# Mutations in a minibinder against a GIY-YIG domain protein

Target, a GIY-YIG domain-containing protein from Pseudomonadota: MDCIVYVLGSLSDGRGRTYVGWTLDLDRRLARHNAGTGAKSTRGHMWSVLHVERFATRSAAMSREWHLKRDRAFRKTLVTAMRAAVVPKCDTPALPS

Starting 74-residue minibinder: QPPYGPEPLRARVRDGRRELRIRLSRWESASGAARVLAHVRDDEGKPSLHLYRVRPSASDEEVARWVARQILAQ

Co-folded model of the target and the binder:
Amino acid sequence: MDCIVYVLGSLSDGRGRTYVGWTLDLDRRLARHNAGTGAKSTRGHMWSVLHVERFATRSAAMSREWHLKRDRAFRKTLVTAMRAAVVPKCDTPALPS
Amino acid sequence: QPPYGPEPLRARVRDGRRELRIRLSRWESASGAARVLAHVRDDEGKPSLHLYRVRPSASDEEVARWVARQILAQ
């Protein structure tokens, strides 16, 4: 069971927002954010995954989440990439199983 | 097995005159589907993002090569 640190992005307000969190189940967590039941700061926006890191322990994930929340330069690079992609989606079928 | 830590998989892929730099983020859904988000930069440094579904058993190298072929075929 991987501990997942993630960065979400949104262009819903036109400027670009990021949200950093961690979870054991990213797809479920993302769905909650997009349904407005995830976090107070994520309500009212449509979110896409911009970055994922995986850790073996909650402790490592929580420590990384803390640092990533404070790394504005890295999150800015993710927003730039998001804007260049125009309309990213959570799932796009491509490689057959 | 996908790697652990702050640095996800990176790859550089060359196809003739073109070179792509690819950084992959990979995770599995609760339903068992594996997903890959590819951050790609071309020779000019132009960024793009691509989201794919992949077989859970596919290696990171196999996925990186497949992703590069999809992009370079465009």

The site centred on target strand residues Val49 to Phe55, flanked by helices bearing target Asp27 and Ala81. The binder covered it with its own strands and an N-terminal loop. All structures and outcomes were computed, so they represent a model's predictions of binding and not measurements.

Each variant was made from, and compared with, the best design so far, called the parent sequence. Residues belong to the binder unless marked as the target's.

## Variant 1: Ala33→Ile, Val54→Ile

Ala33 had no stable contact, while Val54 rested against target Leu95. The pair gave a predicted gain and was carried forward. Ile33 only grazed target Asp27, and Ile54 lost the leucine contact, so the interface did not explain the gain.

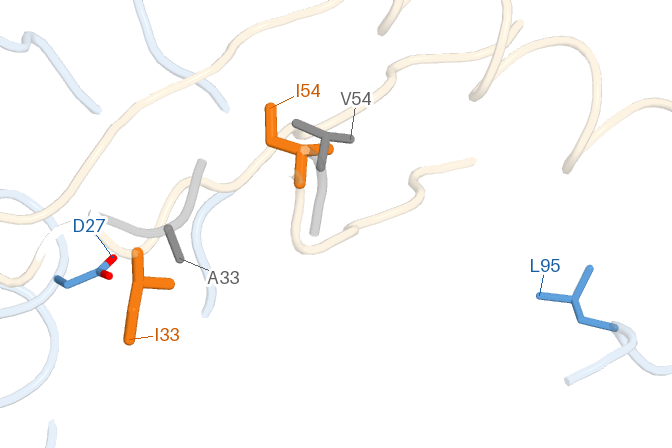
Val54→Ile and Ala33→Ile with target Asp27 and Leu95, showing old side chains in gray, new ones in orange and target residues in blue. In every panel, a dashed line is a polar contact in that particular model; some don't hold up in repeat predictions, and the text doesn't count them.

## Variant 2: Pro3→Arg, Arg26→Gln, His39→Arg, Leu49→Pro

Pro3 touched target Glu53, Arg26's backbone hydrogen-bonded to target Arg54, and His39 bonded to the backbone of target Leu50. Leu49 lay against target Leu50, Ala81 and Met82. The predicted loss was large, and the binder could not be placed reliably. Proline, lacking a backbone NH, may have disrupted its strand, although no mutation was isolated.

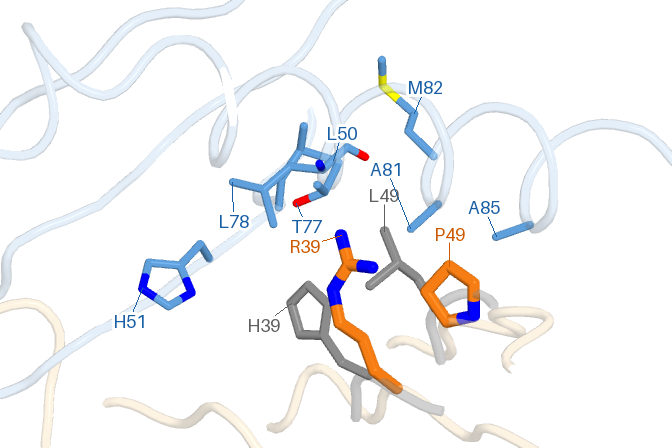
Leu49→Pro and His39→Arg, overlaid on the parent pose, near target Leu50, Ala81 and Met82.

## Variant 3: Ile33→Ala, Arg41→Glu, Ile54→Val

Of these residues, only Ile33 reached the target, brushing its Asp27. A predicted loss followed, although Val54 regained target Leu95 and the N-terminal loop added hydrogen bonds. This mirrored variant 1, again without an explanation in the contacts.

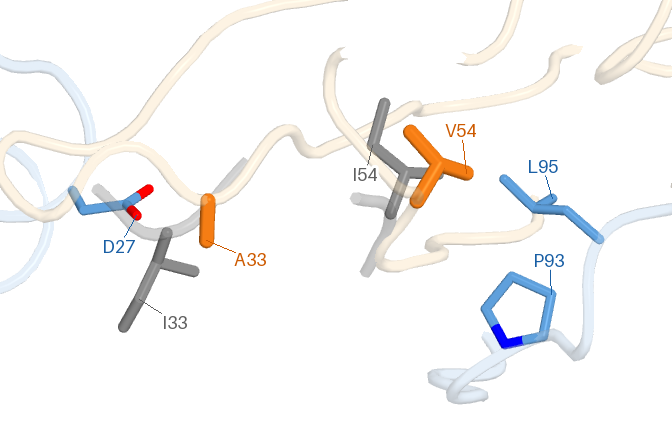
Ile54→Val and Ile33→Ala with target Asp27, Pro93 and Leu95.

## Variant 4: Trp27→His, Lys46→Ile, Leu49→Ala

Trp27 covered target Leu26, Val49 and Val52 and hydrogen-bonded to target Asp27. Leu49 occupied the patch around target Ala81, and Lys46 had no steady partner. The variant suffered a large predicted loss, with no dependable binding mode. Shrinking two hydrophobic side chains probably removed too much packing.

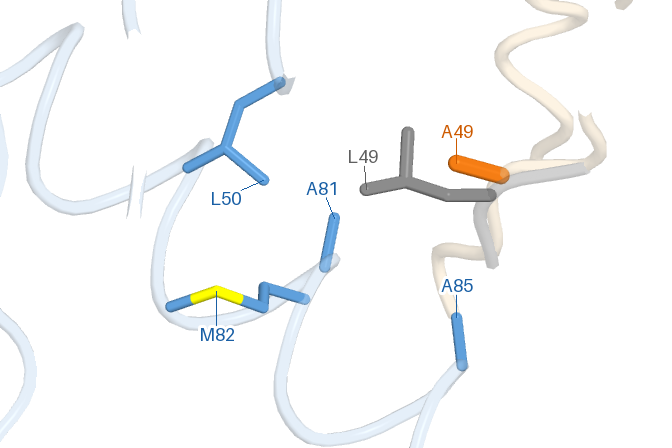
Leu49→Ala, overlaid on the parent pose, near target Leu50, Ala81 and Met82.

## Variant 5: Gly5→Ala, Arg23→Glu, Leu49→Ile

Gly5 skimmed target Arg54, Arg23 hydrogen-bonded to target His51, and Leu49 filled its hydrophobic patch. Predicted binding was essentially unchanged, and the parent sequence was kept. Ala5 packed against target Arg54, Glu23 lost the bond, and Ile49 retained target Leu50 and Ala81. Small effects may have cancelled.

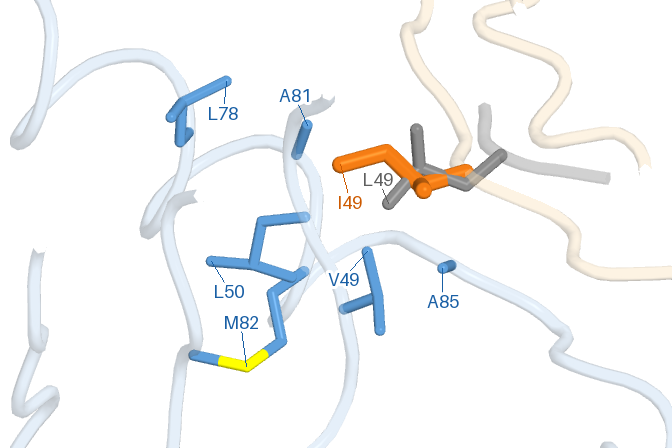
Leu49→Ile beside target Leu50, Ala81 and Met82.

## Variant 6: Arg35→Lys, Lys46→Asn

Arg35 formed a salt bridge with target Asp27, whereas Lys46 made no lasting contact. The prediction hardly moved. Lys35 preserved the bridge, suggesting that either positive side chain could serve here.

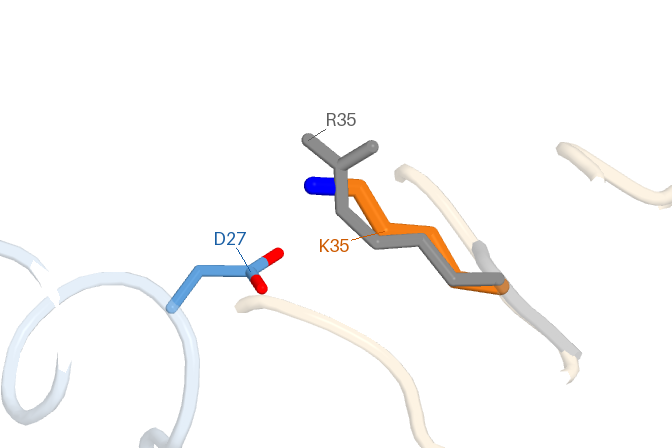
Arg35→Lys beside target Asp27.

## Variant 7: Arg23→Leu, Arg26→Leu, Arg41→Phe

Arg23 bonded to target His51, Arg26's backbone bonded to target Arg54, and Arg41 had no steady partner. The result was a predicted loss. Leu26 kept the backbone bond, but Leu23 only brushed target His51 and Leu78. The binder shifted, and Ser29 and Arg35 stopped packing against target Asp27, which may have outweighed new contacts elsewhere.

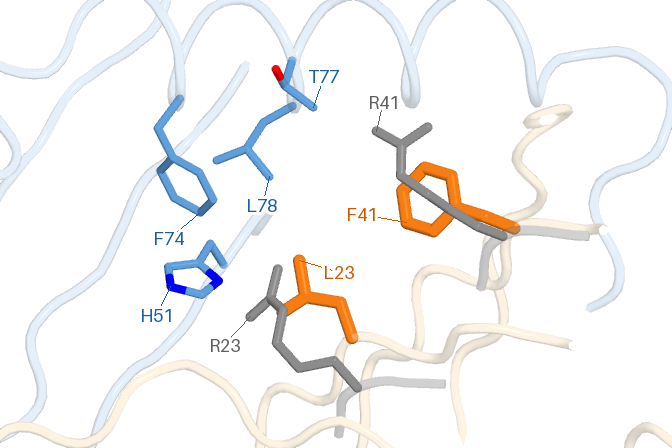
Arg23→Leu and Arg41→Phe with target His51, Phe74 and Leu78.

## Variant 8: Arg35→Asn, Leu37→Tyr, His39→Trp

Arg35 paired with target Asp27, Leu37 lay across target Val49 to His51, and His39 bonded to target Leu50's backbone. Replacing them caused a large predicted loss and left the binder's placement uncertain. Both the missing charge and crowding by larger rings were plausible causes.

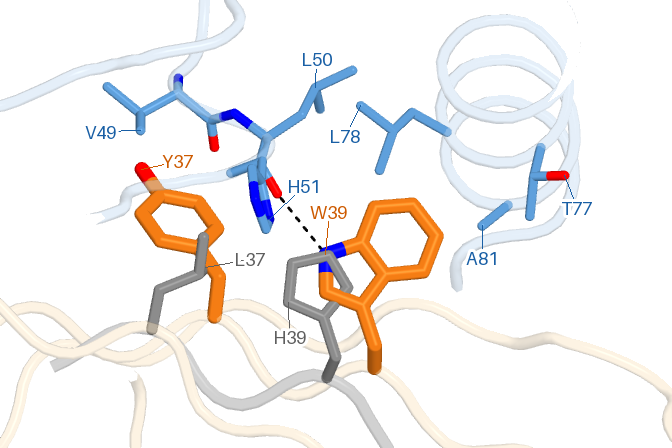
Leu37→Tyr and His39→Trp with target Val49, Leu50 and His51.

## Variant 9: Tyr4→Gly, Pro6→Ile, Ser25→Thr

Tyr4 contacted target Asp2, Arg54 and Phe55, pairing backbones with that arginine. Pro6 had no stable contact, and Ser25 touched target Val52 and bonded to its backbone. A large predicted gain made this the parent sequence.

Ile6 took over the backbone hydrogen bond and packed against target Arg54 and Phe55, while Gly4 kept only glancing contacts. Thr25 retained serine's bond and also reached target Arg54, and Pro2 settled against target Phe55 and Arg64. Replacing proline freed a backbone NH, which may have helped the loop pair with the target strand, but the mutations were not tested separately.

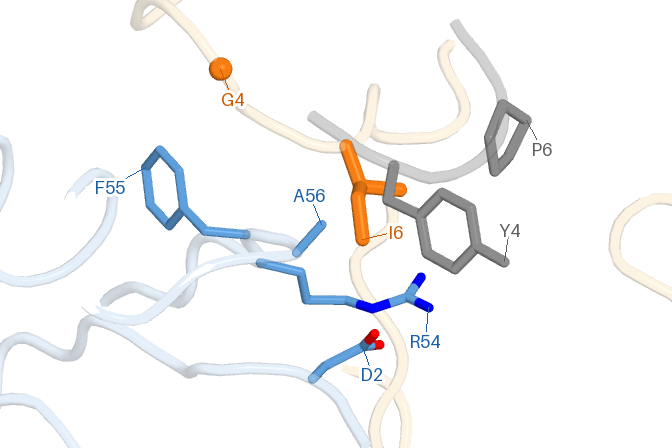
Tyr4→Gly and Pro6→Ile near target Arg54 and Phe55, with the old binder overlaid on the new pose.

## Variant 10: Thr25→Asn, Leu49→Val

Thr25 packed against target Val52 and Arg54, and Leu49 against target Leu50 and Ala81. This pair produced a predicted loss. Asn25 kept the hydrogen bond but lost the arginine contact, Val49 scarcely reached the target, and Arg23 lost its bond to target Val52. Looser packing was the likely cost.

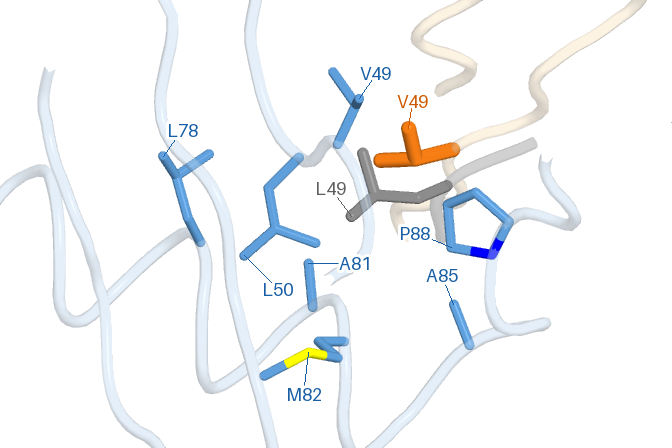
Leu49→Val with target Leu50, Ala81 and Pro88.

## Variant 11: Gly5→Ala, Ala11→Phe, Ala30→Gln, Leu51→Gln

Gly5 grazed target Arg54 and Phe55, Ala30's backbone bonded to target Asp25, and Leu51 brushed target Pro88. Ala11 lay outside the interface. The variant showed a predicted gain and became the parent sequence. Ala5 now packed against target Phe55 and Gln30 against target Asp25, while Phe11 and Gln51 made little or no contact. The added packing may have accounted for the gain.

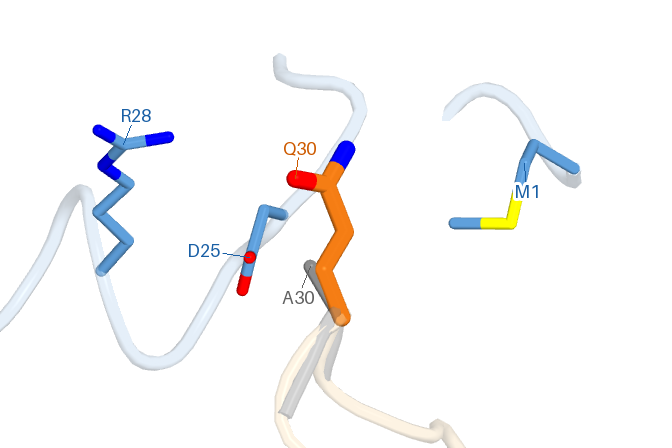
Ala30→Gln with target Met1, Asp25 and Arg28.

## Variant 12: Arg23→Glu, Lys46→Arg

Arg23 bonded to target Val52's backbone, and Lys46 remained unengaged. Neither gain nor loss was predicted. Both Glu23 and Thr25 lacked bonds to that backbone, suggesting that these were dispensable here.

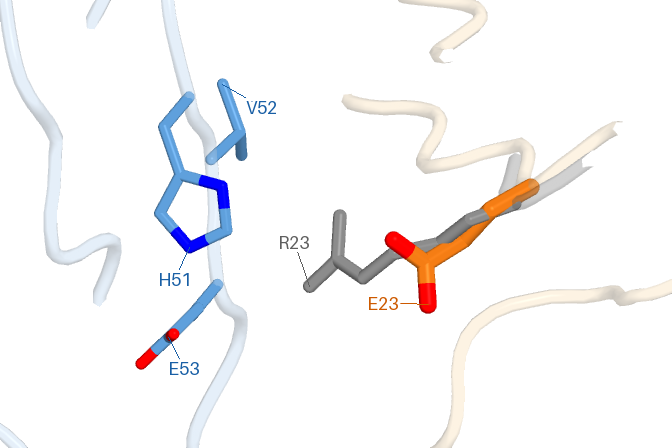
Arg23→Glu with target His51, Val52 and Glu53.

## Variant 13: Glu28→Val, Lys46→Arg, Leu49→Ile

Only Leu49 had steady contacts, with target Leu50 and Ala81. Predicted binding stayed level. Ile49 kept both, as might be expected of a similarly sized hydrophobic residue.

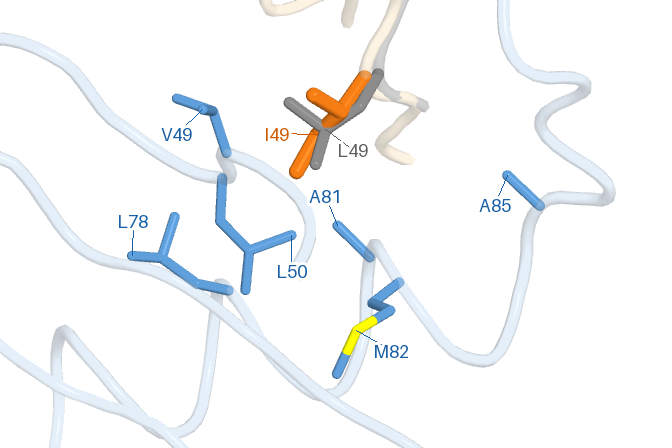
Leu49→Ile with target Leu50 and Ala81.

## Variant 14: Glu28→Val, Leu49→Ile, Arg65→Glu

Leu49 sat on the same patch, while Glu28 and the helical Arg65 lay off the interface. No appreciable change was predicted. Ile49 again preserved the packing, and the charge reversal probably mattered little because Glu65 did not engage the target.

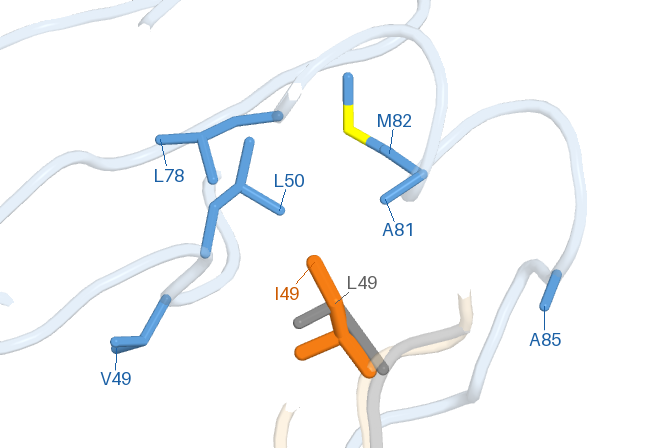
Leu49→Ile among target Leu50, Leu78 and Ala81.

## Variant 15: Ile6→Phe, Ser29→Thr, Arg35→Lys, Leu49→Phe

Ile6 lay against target Arg54 and Phe55, Ser29 against target Asp27, and Leu49 against target Leu50 and Ala81. Arg35 bridged to target Asp27 and Asp91. The outcome was a large predicted loss.

Phe6 and Phe49 additionally reached target Ala56 and Ala85, respectively, and Thr29 kept its contact. However, Lys35 missed target Asp91, Arg23 and Trp27 lost hydrogen bonds, and Thr25 left target Arg54. The bulky rings may have disturbed the surrounding fit.

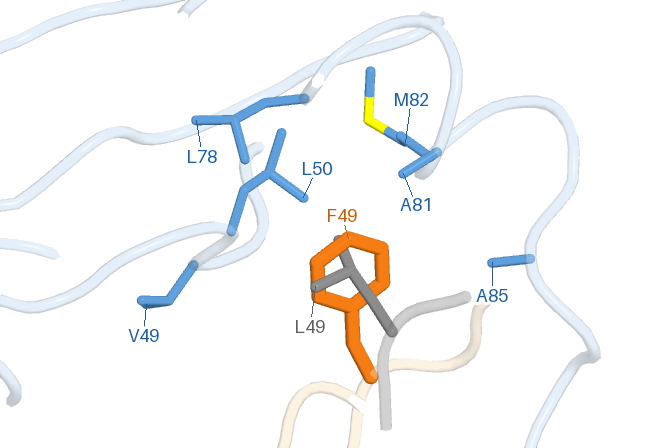
Leu49→Phe with target Leu50, Ala81 and Ala85.

## Variant 16: Ala5→Gly, Ile6→Ala, Thr25→Asn, Gln30→Ala

Ala5, Ile6 and Thr25 together covered target Val52, Arg54 and Phe55, and Gln30 rested on target Asp25. A large predicted loss resulted. Every mutated position gave up packing, and Ala6 lost the backbone bond to target Arg54. Because alanine also has a backbone NH, that pairing may depend on side-chain support.

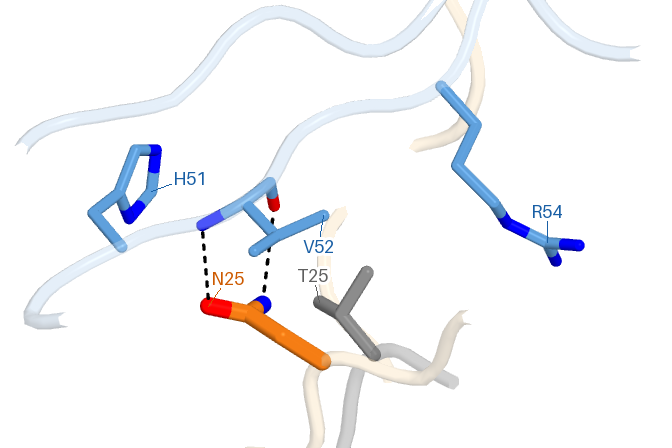
Thr25→Asn with target His51, Val52 and Arg54.

## Variant 17: Lys46→Arg, Leu49→Ile

Lys46 had no steady partner, and Leu49 touched target Leu50 and Ala81. The prediction roughly matched that of the parent sequence. Ile49 held the same contacts, again suggesting that the two isomers were interchangeable.

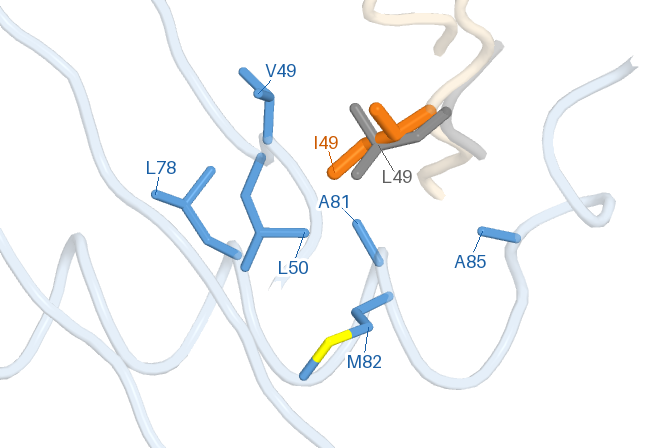
Leu49→Ile near target Val49, Leu50 and Ala81.

## Variant 18: Trp27→Ile, Tyr52→Val

Trp27 spanned target Ile4, Leu26 and Val52 and bonded to target Asp27, while Tyr52 made no stable contact. The predicted loss was large, and no reliable complex emerged. Isoleucine lacks the indole's breadth and hydrogen-bond donor, a likely cause, although Val52 might also have affected the binder's fold.

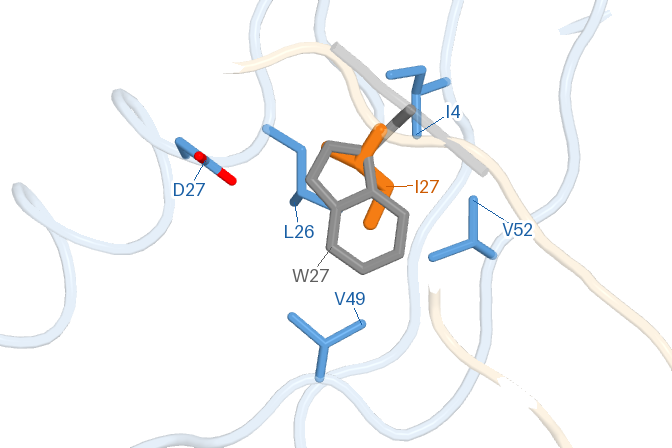
Trp27→Ile, overlaid on the parent pose, near target Ile4, Leu26, Asp27 and Val52.

## Final design and target preferences

Variant 11 was the best overall. It combined the mutations of variants 1, 9 and 11 for a large predicted gain over the start.

Final sequence: QPPGAIEPLRFRVRDGRRELRIRLTRWESQSGIARVLAHVRDDEGKPSLHQYRIRPSASDEEVARWVARQILAQ

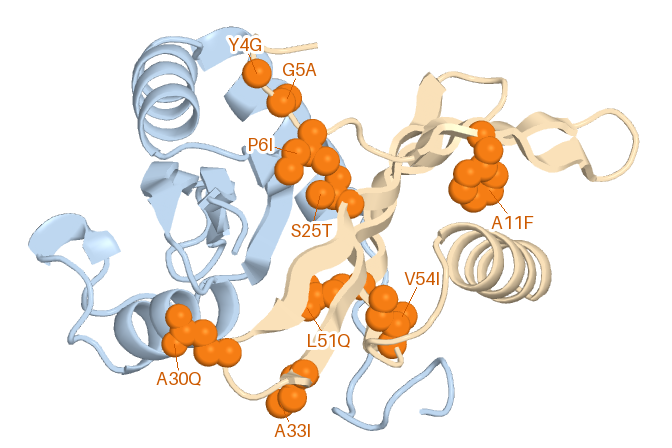
The final complex, with the target in pale blue, the binder in pale orange and side chains that differ from the start as orange spheres.

The predictions favored close packing along target Val52 to Phe55, supplied jointly by a small Ala5, a branched, backbone-paired Ile6 and Thr25. They also favored retaining the broad aromatic Trp27 beside target Leu26, a positive residue at 35 for target Asp27, and leucine or isoleucine at 49 against target Leu50 and Ala81. The best design also had a polar Gln30 on target Asp25, with Leu37 and His39 along the target strand. Positions 28, 46 and 65 tolerated substitution, and position 23 accepted glutamate.

The predictions disfavored smaller residues at 27, asparagine at 25, alanine or phenylalanine at 6, larger rings at 37 and 39 with a neutral residue at 35, and proline, alanine, valine or phenylalanine at 49. Each was tested alongside other mutations, so its individual cost remained an inference.